# An antibody Fv against a KTSC domain-containing protein

The surface covered by this antibody fragment combines helices rich in charged side chains, exposed aromatic and aliphatic groups, and neighboring strands. It belongs to a KTSC domain-containing protein from unclassified Betaproteobacteria, and the sequence shown may be a single domain of that protein. All structures and outcomes here are computed, not measured, so the predicted effects on binding may be mistaken.

Target sequence: MERKRVNSSKLRSVGYDEKTRTLEIEMSNGQVFQYSGVYPEVYRRFMAAPNPTTFFDDKIADEYAAKRV

Starting design: VH: QVQLVESGGGVVRPGRSLRLSCAASGFTVSEVGMNWVRQAPGKGLEWVAYIRWFGDPIYYRDSVKGRFTISRDDSKNTLYLQMNSLRTEDTAVYYCARLQRLTTGGGTSAYTIGVWGLGTTVTVSS VL: DIVMTQSPLSLSVTPGEPASISCRSSQSLLNIYGNIKLDWYLQKPGHSPQLLIYLASNRASGVPDRFSGSGSGTEYTLKISRVEAEDVGVYYCMQGLQYPLTFGQGTKLEIK

Backbone model:
């Protein structure tokens, strides 16, 4: 999955696959997680967020089924 | 100040409907996950329903699935629980409850129920 | 569904003495980030529940340090080092790992 860098000390890059509604996040420590059932609008808000770290912590981390890849 | 105030409880016969409201202040109801939790007289706490900050997914406990609908109206900053086909076992105090982001001393964060409303009483009896 | 089992269900304590409440889960409460999704609530008589402990061991804001939580895997404990009159109520553990969210049966704490 292609990912774009984000301005965050916690998150390195974020990718999204609209067909599968899968959000993929590379953490600064190298861990990669995939989040299921993420609507395209949630991804658009994430990429537009002034603080990606805060958006992740508040809206993504515990809200979506996650797996480590 | 964060506050949750429930209303719409009452006494009804089995098979009837009620709509509970939860007026929120001090935060935007569409920015956090919201829950309904109930407590039958003299009994423990029982989770009922959940709605995510961006309206999907919605979860229900099995015993209310198909009868209850959780929703919210962003323009009124209000959470709802529409309760149809009420049964005597639905008799309880119903609490509106908000998820809250909490951090630890080690920098880890949690997202759990941190704010509870005052409750509204629903009595279903013949 | 994750079953949460508390013991004891009732506890009568002399003021100033310690109290201990156990909570057991039917499966591990560890999430993918390594956090233990176990919280404790107190419901004082006539009041709504209030958060005491989150992620097994962290005190919520305003909770006195006489309250402490511990545990891992499937076994968790809430301790009160010196019970005070204001600690009366029903204590609940709750798992936040998966829906449906589930609570223990509650432990009623009373003063002798």
């Amino acid at each position: 999955m292609e990912r774009k860098r984000v301005n965050s000390s916690k998150l390195r890059s974020v990718g999204y696959d609209e067909k599968t509604r899968t959000l993929e996040i590379e953490m600064s420590n190298g861990q990669v997680f995939q989040y299921s059932g993420v609507y395209p609008e949630v991804y658009r808000r994430f990429m537009a967020a002034p603080n990606p770290t805060t958006f992740f912590d508040d809206k993504i981390a515990d809200e979506y089924a996650a797996k480590r890849v | 100040q964060v506050q949750l105030v429930e209303s719409g409880g009452g006494v009804v016969r089995p098979g009837r409907s009620l709509r509970l409201s939860c007026a929120a202040s001090g935060f935007t109801v569409s920015e956090v996950g919201m829950n309904w939790v109930r407590q039958a007289p003299g009994k423990g706490l029982e989770w009922v329903a959940y709605i995510r900050w961006f309206g999907d997914p919605i979860y229900y406990r099995d015993s209310v699935k198909g009868r209850f609908t959780i929703s919210r109206d962003d323009s009124k900053n209000t959470l709802y629980l529409q309760m149809n086909s009420l049964r005597t076992e639905d008799t309880a105090v119903y609490y509106c409850a908000r998820l809250q982001r909490l951090t630890t001393g080690g920098g880890t964060s949690a997202y759990t129920i941190g704010v509870w409303g005052l409750g509204t009483t629903v009595t279903v009896s013949s | 569904d994750i079953v949460m089992t508390q013991s004891p269900l009732s506890l009568s304590v002399t003021p100033g003495e310690p109290a201990s409440i156990s909570c057991r889960s039917s499966q591990s409460l560890l999430n993918i980030y390594g956090n233990i999704k176990l919280d404790w609530y107190l419901q004082k008589p006539g009041h709504s529940p209030q958060l005491l402990i989150y992620l097994a061991s962290n005190r919520a804001s305003g909770v006195p340090d006489r309250f402490s939580g511990s545990g891992s895997g499937t076994e968790y404990t809430l301790k009160i080092s010196r019970v005070e009159a204001e600690d009366v109520g029903v204590y609940y553990c709750m798992q936040g790992l998966q829906y449906p969210l589930t609570f223990g049966q509650g432990t009623k704490l009373e003063i002798k």

Residues are numbered sequentially along each chain, not by an antibody convention. Each candidate is made from, and compared with, the working design, meaning the best design so far.

## 1. Heavy-chain p.Trp53Glu

Heavy-chain Trp53, in CDR-H2, lies against target Val42, Phe55, Lys59 and Glu63 and hydrogen-bonds to the backbone of Lys59. Its replacement by glutamate is strongly disfavored by the calculation, and the starting design stays.

No reliable binding arrangement emerges, so new contacts cannot be described. A carboxylate is probably a poor substitute for a broad indole ring on this partly nonpolar patch, especially beside the acidic target Glu63.

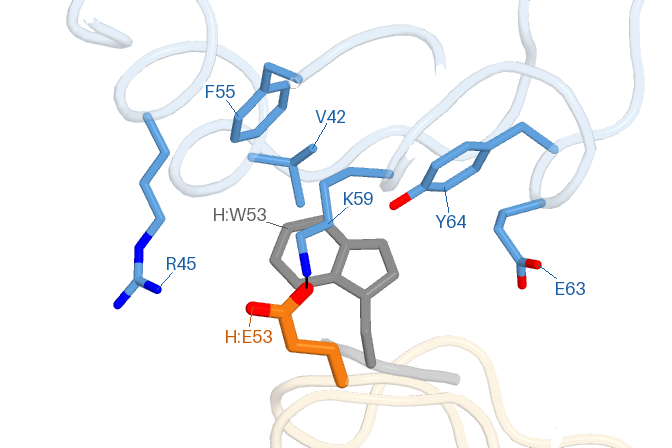
Heavy-chain p.Trp53Glu is shown with the old side chain in gray, the new one in orange, and target residues, including Val42, Phe55, Lys59 and Glu63, in blue. These views use one predicted model apiece and draw its polar contacts as dashes; the text counts only contacts that most of the models share.

## 2. Heavy-chain p.Arg52Asn

In the same loop, heavy-chain Arg52 forms a salt bridge with target Glu63, hydrogen-bonds to its backbone, and rests against both Glu63 and Tyr64. Asparagine is predicted to be helpful and enters the working design.

The new amide retains only a hydrogen bond to target Glu63. Heavy-chain Tyr111 also loses its packing against target Asp62 and Glu63, as does light-chain Ile32 against target Lys67. These losses do not explain the gain, although a shorter, neutral side chain may be easier to accommodate.

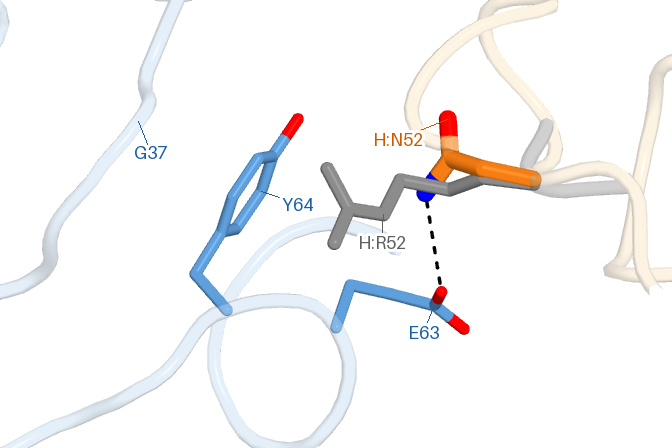
Heavy-chain p.Arg52Asn is shown beside target Gly37, Glu63 and Tyr64.

## 3. Heavy-chain p.Ala110Ser

Heavy-chain Ala110, in CDR-H3, only grazes target Asp62. The calculation finds little difference with serine, so alanine remains.

Serine does form a hydrogen bond to target Asp62. That bond may merely repay the cost of taking both polar groups away from water.

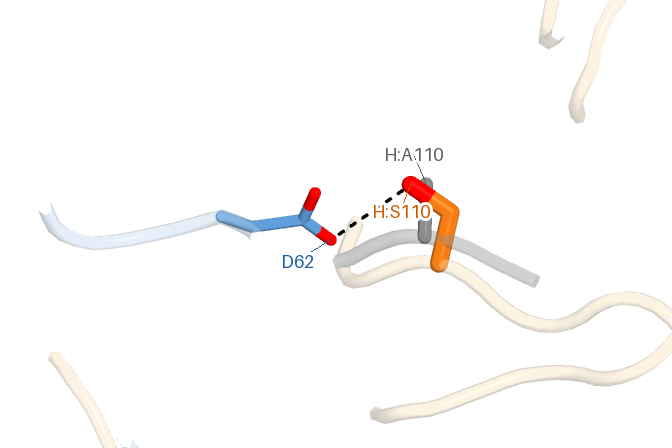
Heavy-chain p.Ala110Ser appears with target Asp62.

## 4. Heavy-chain p.Glu31Ala

In the working design, heavy-chain Glu31 of CDR-H1 uses its backbone to hydrogen-bond to target Lys59. Trimming it to alanine is predicted to be harmless but offers no advantage, and glutamate is kept.

Alanine makes the same bond. The tolerance probably arises because a main-chain interaction can survive the loss of a side chain.

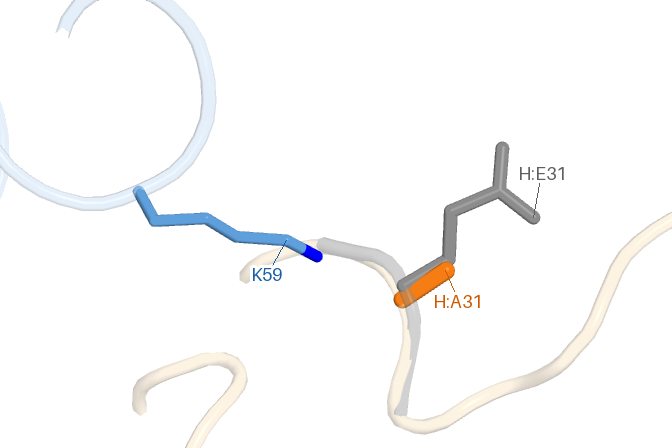
Heavy-chain p.Glu31Ala is drawn next to target Lys59.

## 5. Heavy-chain p.Phe54Leu

The ring of heavy-chain Phe54, in CDR-H2, spans target Tyr39, Glu41, Val42 and Arg45. The calculation disfavors leucine, and the candidate is set aside.

Leucine reaches only target Glu41. Elsewhere, light-chain Ile32 regains target Lys67 and light-chain Lys37 forms a salt bridge with target Asp62, without making up the difference. Hydrophobic character alone seems insufficient where a flat ring can cover a wider area.

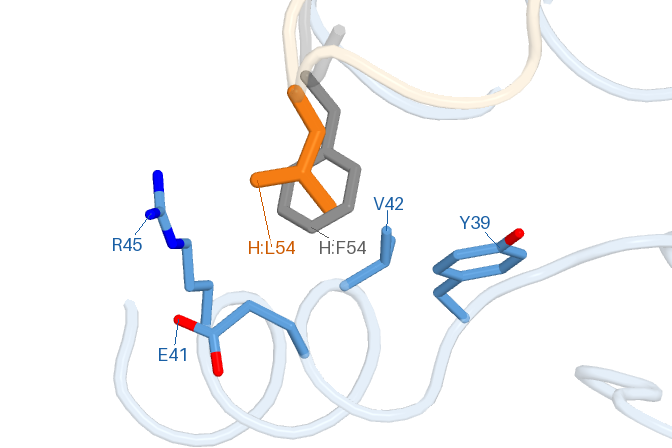
Heavy-chain p.Phe54Leu is shown among target Tyr39, Glu41, Val42 and Arg45.

## 6. Heavy-chain p.Asp56Val and light-chain p.Tyr33Val

Heavy-chain Asp56, in CDR-H2, rests against target Tyr39. Light-chain Tyr33, in CDR-L1, hydrogen-bonds to target Tyr35 and to the backbone of target Ala61, against which it also lies. Valine at both positions is predicted to be very harmful, and neither replacement is kept.

Heavy-chain Val56 still touches target Tyr39, whereas light-chain Val33 exchanges the tyrosine's interactions for contact with target Phe33. Heavy-chain contacts around target Asp62 and Glu63 also rearrange. Loss of the tyrosine's hydrogen bonds is a plausible cause, but neither replacement is tested alone.

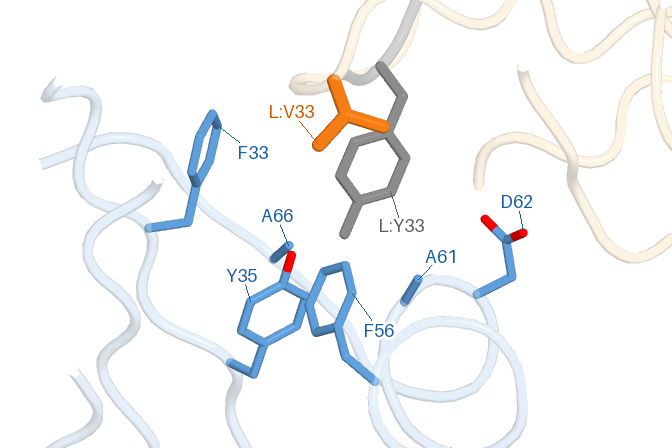
Light-chain p.Tyr33Val appears with target residues including Phe33, Tyr35 and Ala61.

## 7. Heavy-chain p.Tyr111Leu

Heavy-chain Tyr111, in CDR-H3, leans on target Asp58 and hydrogen-bonds to that residue's backbone, while its own backbone bonds to target Asp62. Leucine is favored by the calculation and is carried forward.

Leucine gives up target Asp58, preserves the backbone bond to target Asp62, and settles against target Asp62 and Glu63. Light-chain Tyr33 gains contact with target Phe33. Even acidic side chains have nonpolar carbon stems, and leucine may fit these better than the larger ring does.

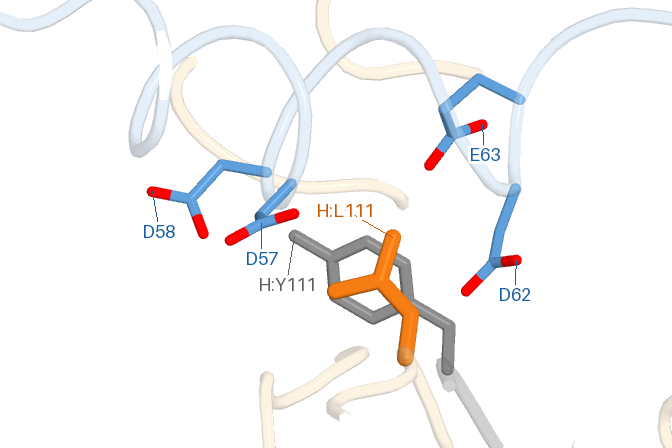
Heavy-chain p.Tyr111Leu is shown with target Asp57, Asp58, Asp62 and Glu63.

## 8. Heavy-chain p.Ser109Gly and p.Leu111Thr

Within CDR-H3, heavy-chain Ser109 brushes target Asp57, while heavy-chain Leu111 lies against target Asp62 and Glu63 and bonds to Asp62 through its backbone. The calculation strongly disfavors the double replacement, leaving the working design intact.

The glycine scarcely reaches target Asp62, and the threonine has no persistent target contact. Heavy-chain Ala110 gains contact with target Asp62, but heavy-chain Arg101 loses its packing against target Asp57 and its salt bridge to target Asp58. The hydrogen bond from heavy-chain Asp56 to target Tyr39 also disappears. Added flexibility, reduced nonpolar surface, or both may unsettle the loop.

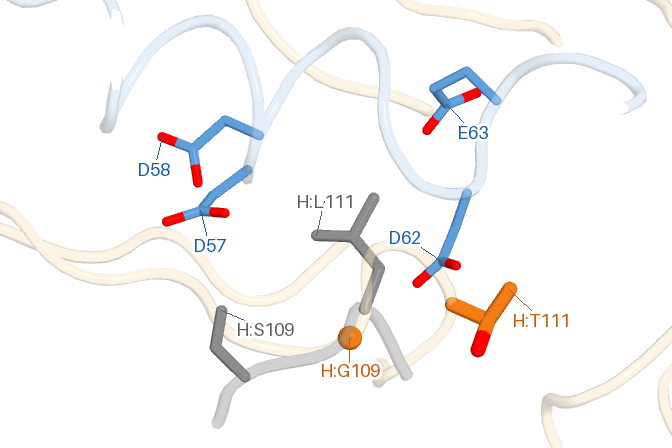
Heavy-chain p.Ser109Gly and p.Leu111Thr are drawn with target Asp57, Asp58, Asp62 and Glu63.

## 9. Heavy-chain p.Phe54Gln

Heavy-chain Phe54 still covers target Tyr39, Glu41, Val42 and Arg45. Glutamine in its place is predicted to be harmful, so the ring stays.

Glutamine packs only against target Val42, and light-chain Tyr33 loses contact with target Phe56. New salt bridges from heavy-chain Glu31 to target Arg45 and Lys59 do not compensate, nor does packing of heavy-chain Arg101 against target Asp58. As with leucine, the likely deficit is the broad coverage that the ring supplies.

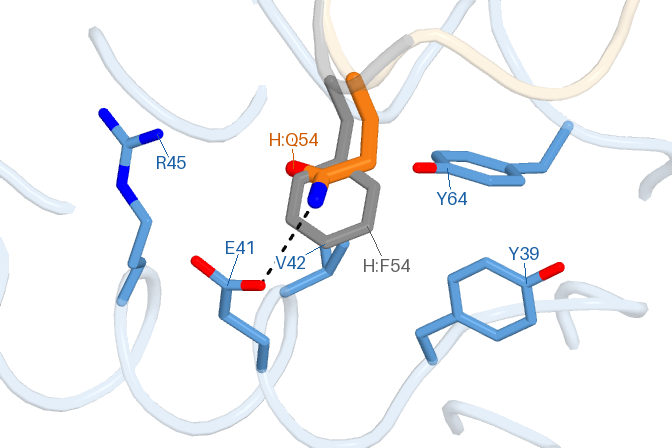
Heavy-chain p.Phe54Gln appears beside target Tyr39, Glu41, Val42, Arg45 and Tyr64.

## 10. Light-chain p.Gly34Asp

Light-chain Gly34, in CDR-L1, makes no lasting contact with the target. Aspartate is neither favored nor disfavored by the calculation and is not adopted.

The new side chain likewise finds no target partner, which probably accounts for the indifference. Heavy-chain Leu111 loses its packing against target Asp62 at no evident cost.

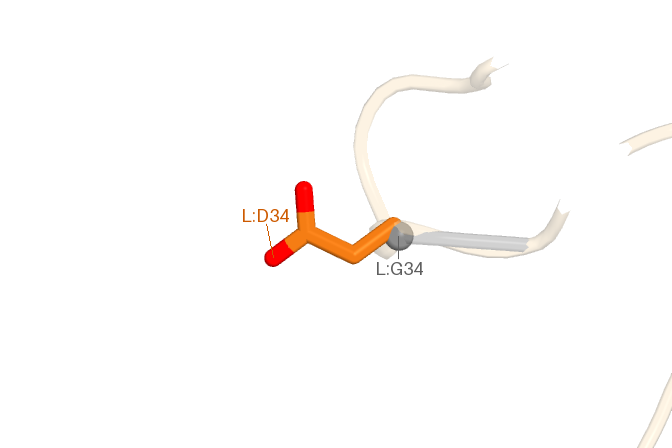
Light-chain p.Gly34Asp is shown in close-up, with no target residue near enough to be drawn.

## 11. Heavy-chain p.Asp56Leu

Heavy-chain Asp56 now both touches target Tyr39 and hydrogen-bonds to it. The predicted effect of leucine is neutral, and aspartate is retained.

Leucine keeps the packing and loses the hydrogen bond. Either that bond contributes little, or nonpolar contact with the ring offsets its loss. This tolerance also points suspicion toward the light-chain replacement in candidate 6, without proving the case.

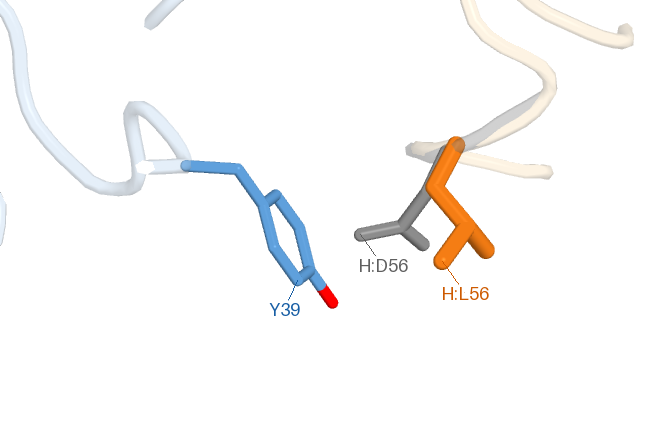
Heavy-chain p.Asp56Leu is drawn alongside target Tyr39.

## 12. Heavy-chain p.Asn52Ser

Heavy-chain Asn52 hydrogen-bonds to target Glu63. The calculation rates serine about equally, so the working design keeps asparagine.

Serine makes only glancing contact with target Glu63. The earlier gain at this position therefore seems to owe more to removing arginine than to the particular bond that asparagine makes.

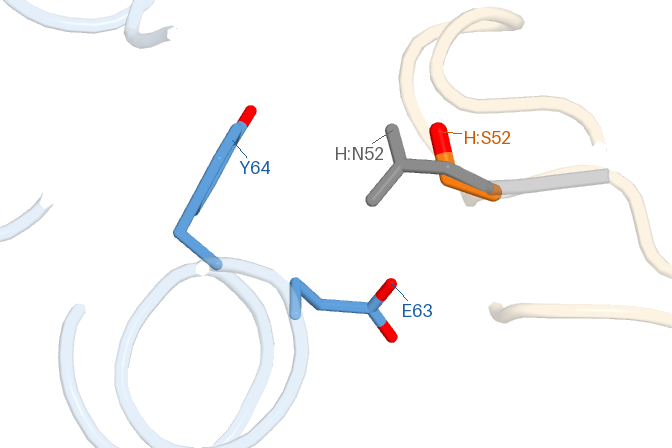
Heavy-chain p.Asn52Ser is shown near target Glu63 and Tyr64.

## 13. Heavy-chain p.Leu99Val

Heavy-chain Leu99, in CDR-H3, just reaches target Glu63. Valine is predicted to be harmless, with no gain, and is not carried forward.

The shorter side chain has no consistent target contact, while heavy-chain Arg101 gains packing against target Asp58. The original contact is probably too marginal to matter much.

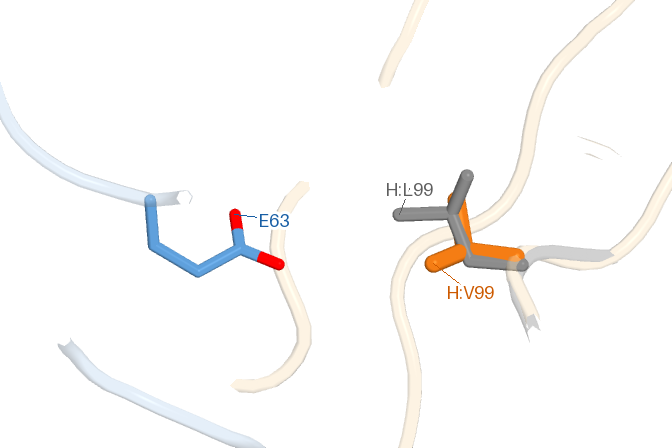
Heavy-chain p.Leu99Val appears with target Glu63.

## 14. Heavy-chain p.Asp56Glu and light-chain p.Ile32Leu

Heavy-chain Asp56 touches and hydrogen-bonds to target Tyr39, while light-chain Ile32, in CDR-L1, lies across the target strands at Phe33, Lys67 and Arg68. Together the replacements leave the prediction essentially unchanged, and neither is adopted.

Glutamate keeps the packing but not the bond. Leucine contacts target Phe33, Ala66 and Lys67, and light-chain Tyr33 loses contact with target Phe33. Both replacements conserve side-chain chemistry and may simply trade similar contacts, although opposing effects could also cancel.

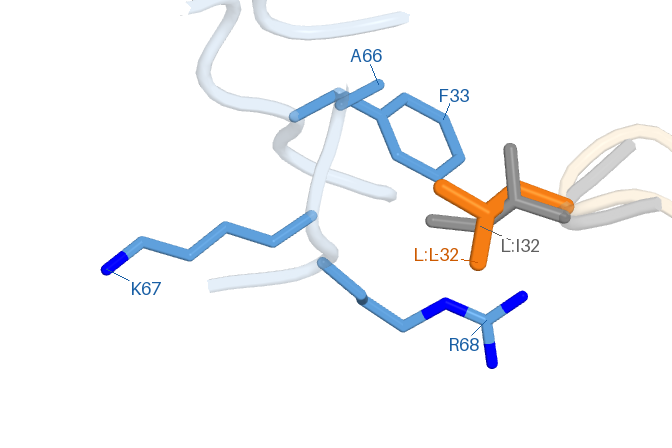
Light-chain p.Ile32Leu is shown with target Phe33, Ala66, Lys67 and Arg68.

## 15. Heavy-chain p.Pro57Lys and light-chain p.Ile32Phe

Heavy-chain Pro57, in CDR-H2, skims target Glu63 and Tyr64, and light-chain Ile32 contacts target Phe33, Lys67 and Arg68. This pair is favored by the calculation, and both replacements join the working design.

Lysine lies against target Tyr64. Phenylalanine covers target Phe33, Ala66, Lys67 and Arg68, and its backbone hydrogen-bonds to Arg68. Heavy-chain Asp56 shifts its hydrogen bond from target Tyr39 to Tyr64, which it also touches, and heavy-chain Glu31 gains a salt bridge to target Lys59. Target Glu63 loses its bond to heavy-chain Asn52 and its packing with heavy-chain Leu111. Fuller coverage of the strands, an adjustment of CDR-H2, or both could explain the benefit.

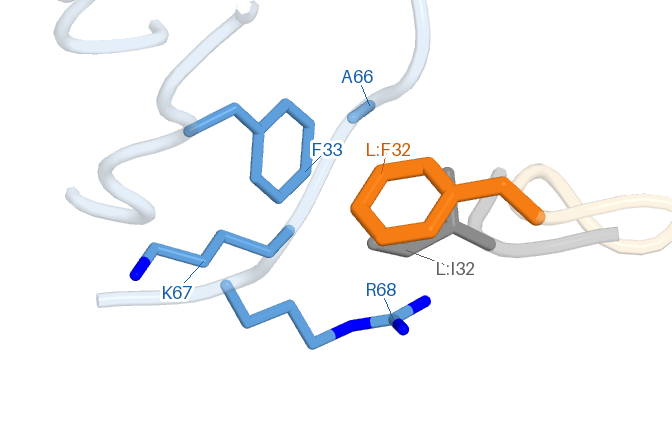
Light-chain p.Ile32Phe is drawn with target Phe33, Ala66, Lys67 and Arg68.

## 16. Heavy-chain p.Leu111Pro and light-chain p.Tyr33Arg

Heavy-chain Leu111 touches target Asp62 and bonds to it through its backbone. Light-chain Tyr33 rests on target Ala61 and hydrogen-bonds to its backbone and to target Tyr35. The combination is predicted to be harmful and is discarded.

Proline keeps the packing but, lacking an amide hydrogen, cannot donate a backbone bond. Arginine still touches target Ala61 and forms salt bridges with target Asp57 and Asp62, but it loses the tyrosine's bonds and approaches the like-charged target Lys10. Light-chain Phe32 also loses its backbone bond to target Arg68. Lost hydrogen bonds and repulsion may outweigh the new ion pairs, though the share of each replacement is unknown.

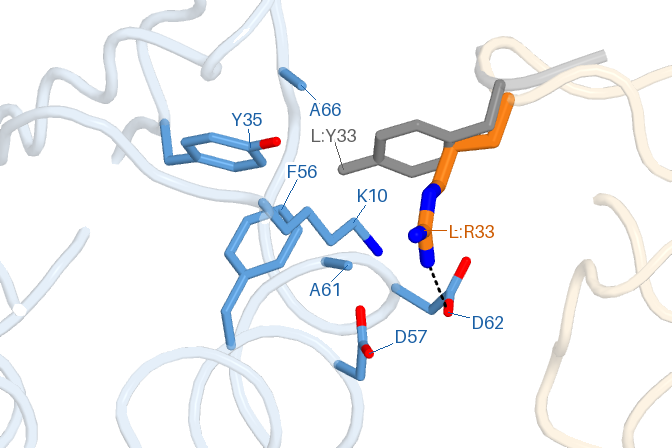
Light-chain p.Tyr33Arg appears among target residues including Lys10, Tyr35, Asp57, Ala61 and Asp62.

## What the target asks of a binder

The best design carries heavy-chain p.Arg52Asn, p.Pro57Lys and p.Tyr111Leu, together with light-chain p.Ile32Phe. The calculation strongly favors it over the start and models its interface with confidence.

Final design: VH: QVQLVESGGGVVRPGRSLRLSCAASGFTVSEVGMNWVRQAPGKGLEWVAYINWFGDKIYYRDSVKGRFTISRDDSKNTLYLQMNSLRTEDTAVYYCARLQRLTTGGGTSALTIGVWGLGTTVTVSS VL: DIVMTQSPLSLSVTPGEPASISCRSSQSLLNFYGNIKLDWYLQKPGHSPQLLIYLASNRASGVPDRFSGSGSGTEYTLKISRVEAEDVGVYYCMQGLQYPLTFGQGTKLEIK

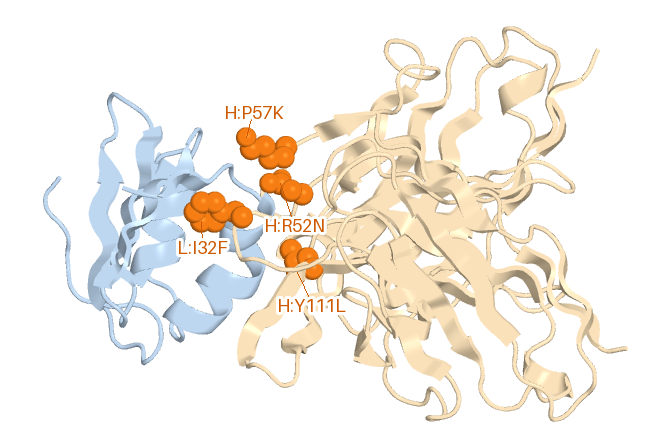
The whole final complex is shown with the target in pale blue, the binder in pale orange, and the side chains that differ from the start as orange spheres.

The predictions favor broad aromatic side chains at heavy-chain Trp53 and Phe54, covering the patch around target Val42. They prefer a small, neutral polar residue to arginine at heavy-chain position 52, and leucine to tyrosine at heavy-chain position 111, with the backbone bond to target Asp62 intact. On evidence from paired replacements only, they also favor keeping light-chain Tyr33, bonded to target Tyr35 and Ala61, and combining light-chain Phe32 on the strands with heavy-chain Lys57 beside target Tyr64.

Heavy-chain positions 31, 56, 99 and 110 and light-chain position 34 tolerate the single replacements tried. The predictions argue against removing the rings of heavy-chain Trp53 and Phe54, and against combinations that sacrifice light-chain Tyr33 or heavy-chain Leu111. Although this surface is highly charged, they appear to favor well-fitted packing and preserved backbone hydrogen bonds over simply adding salt bridges.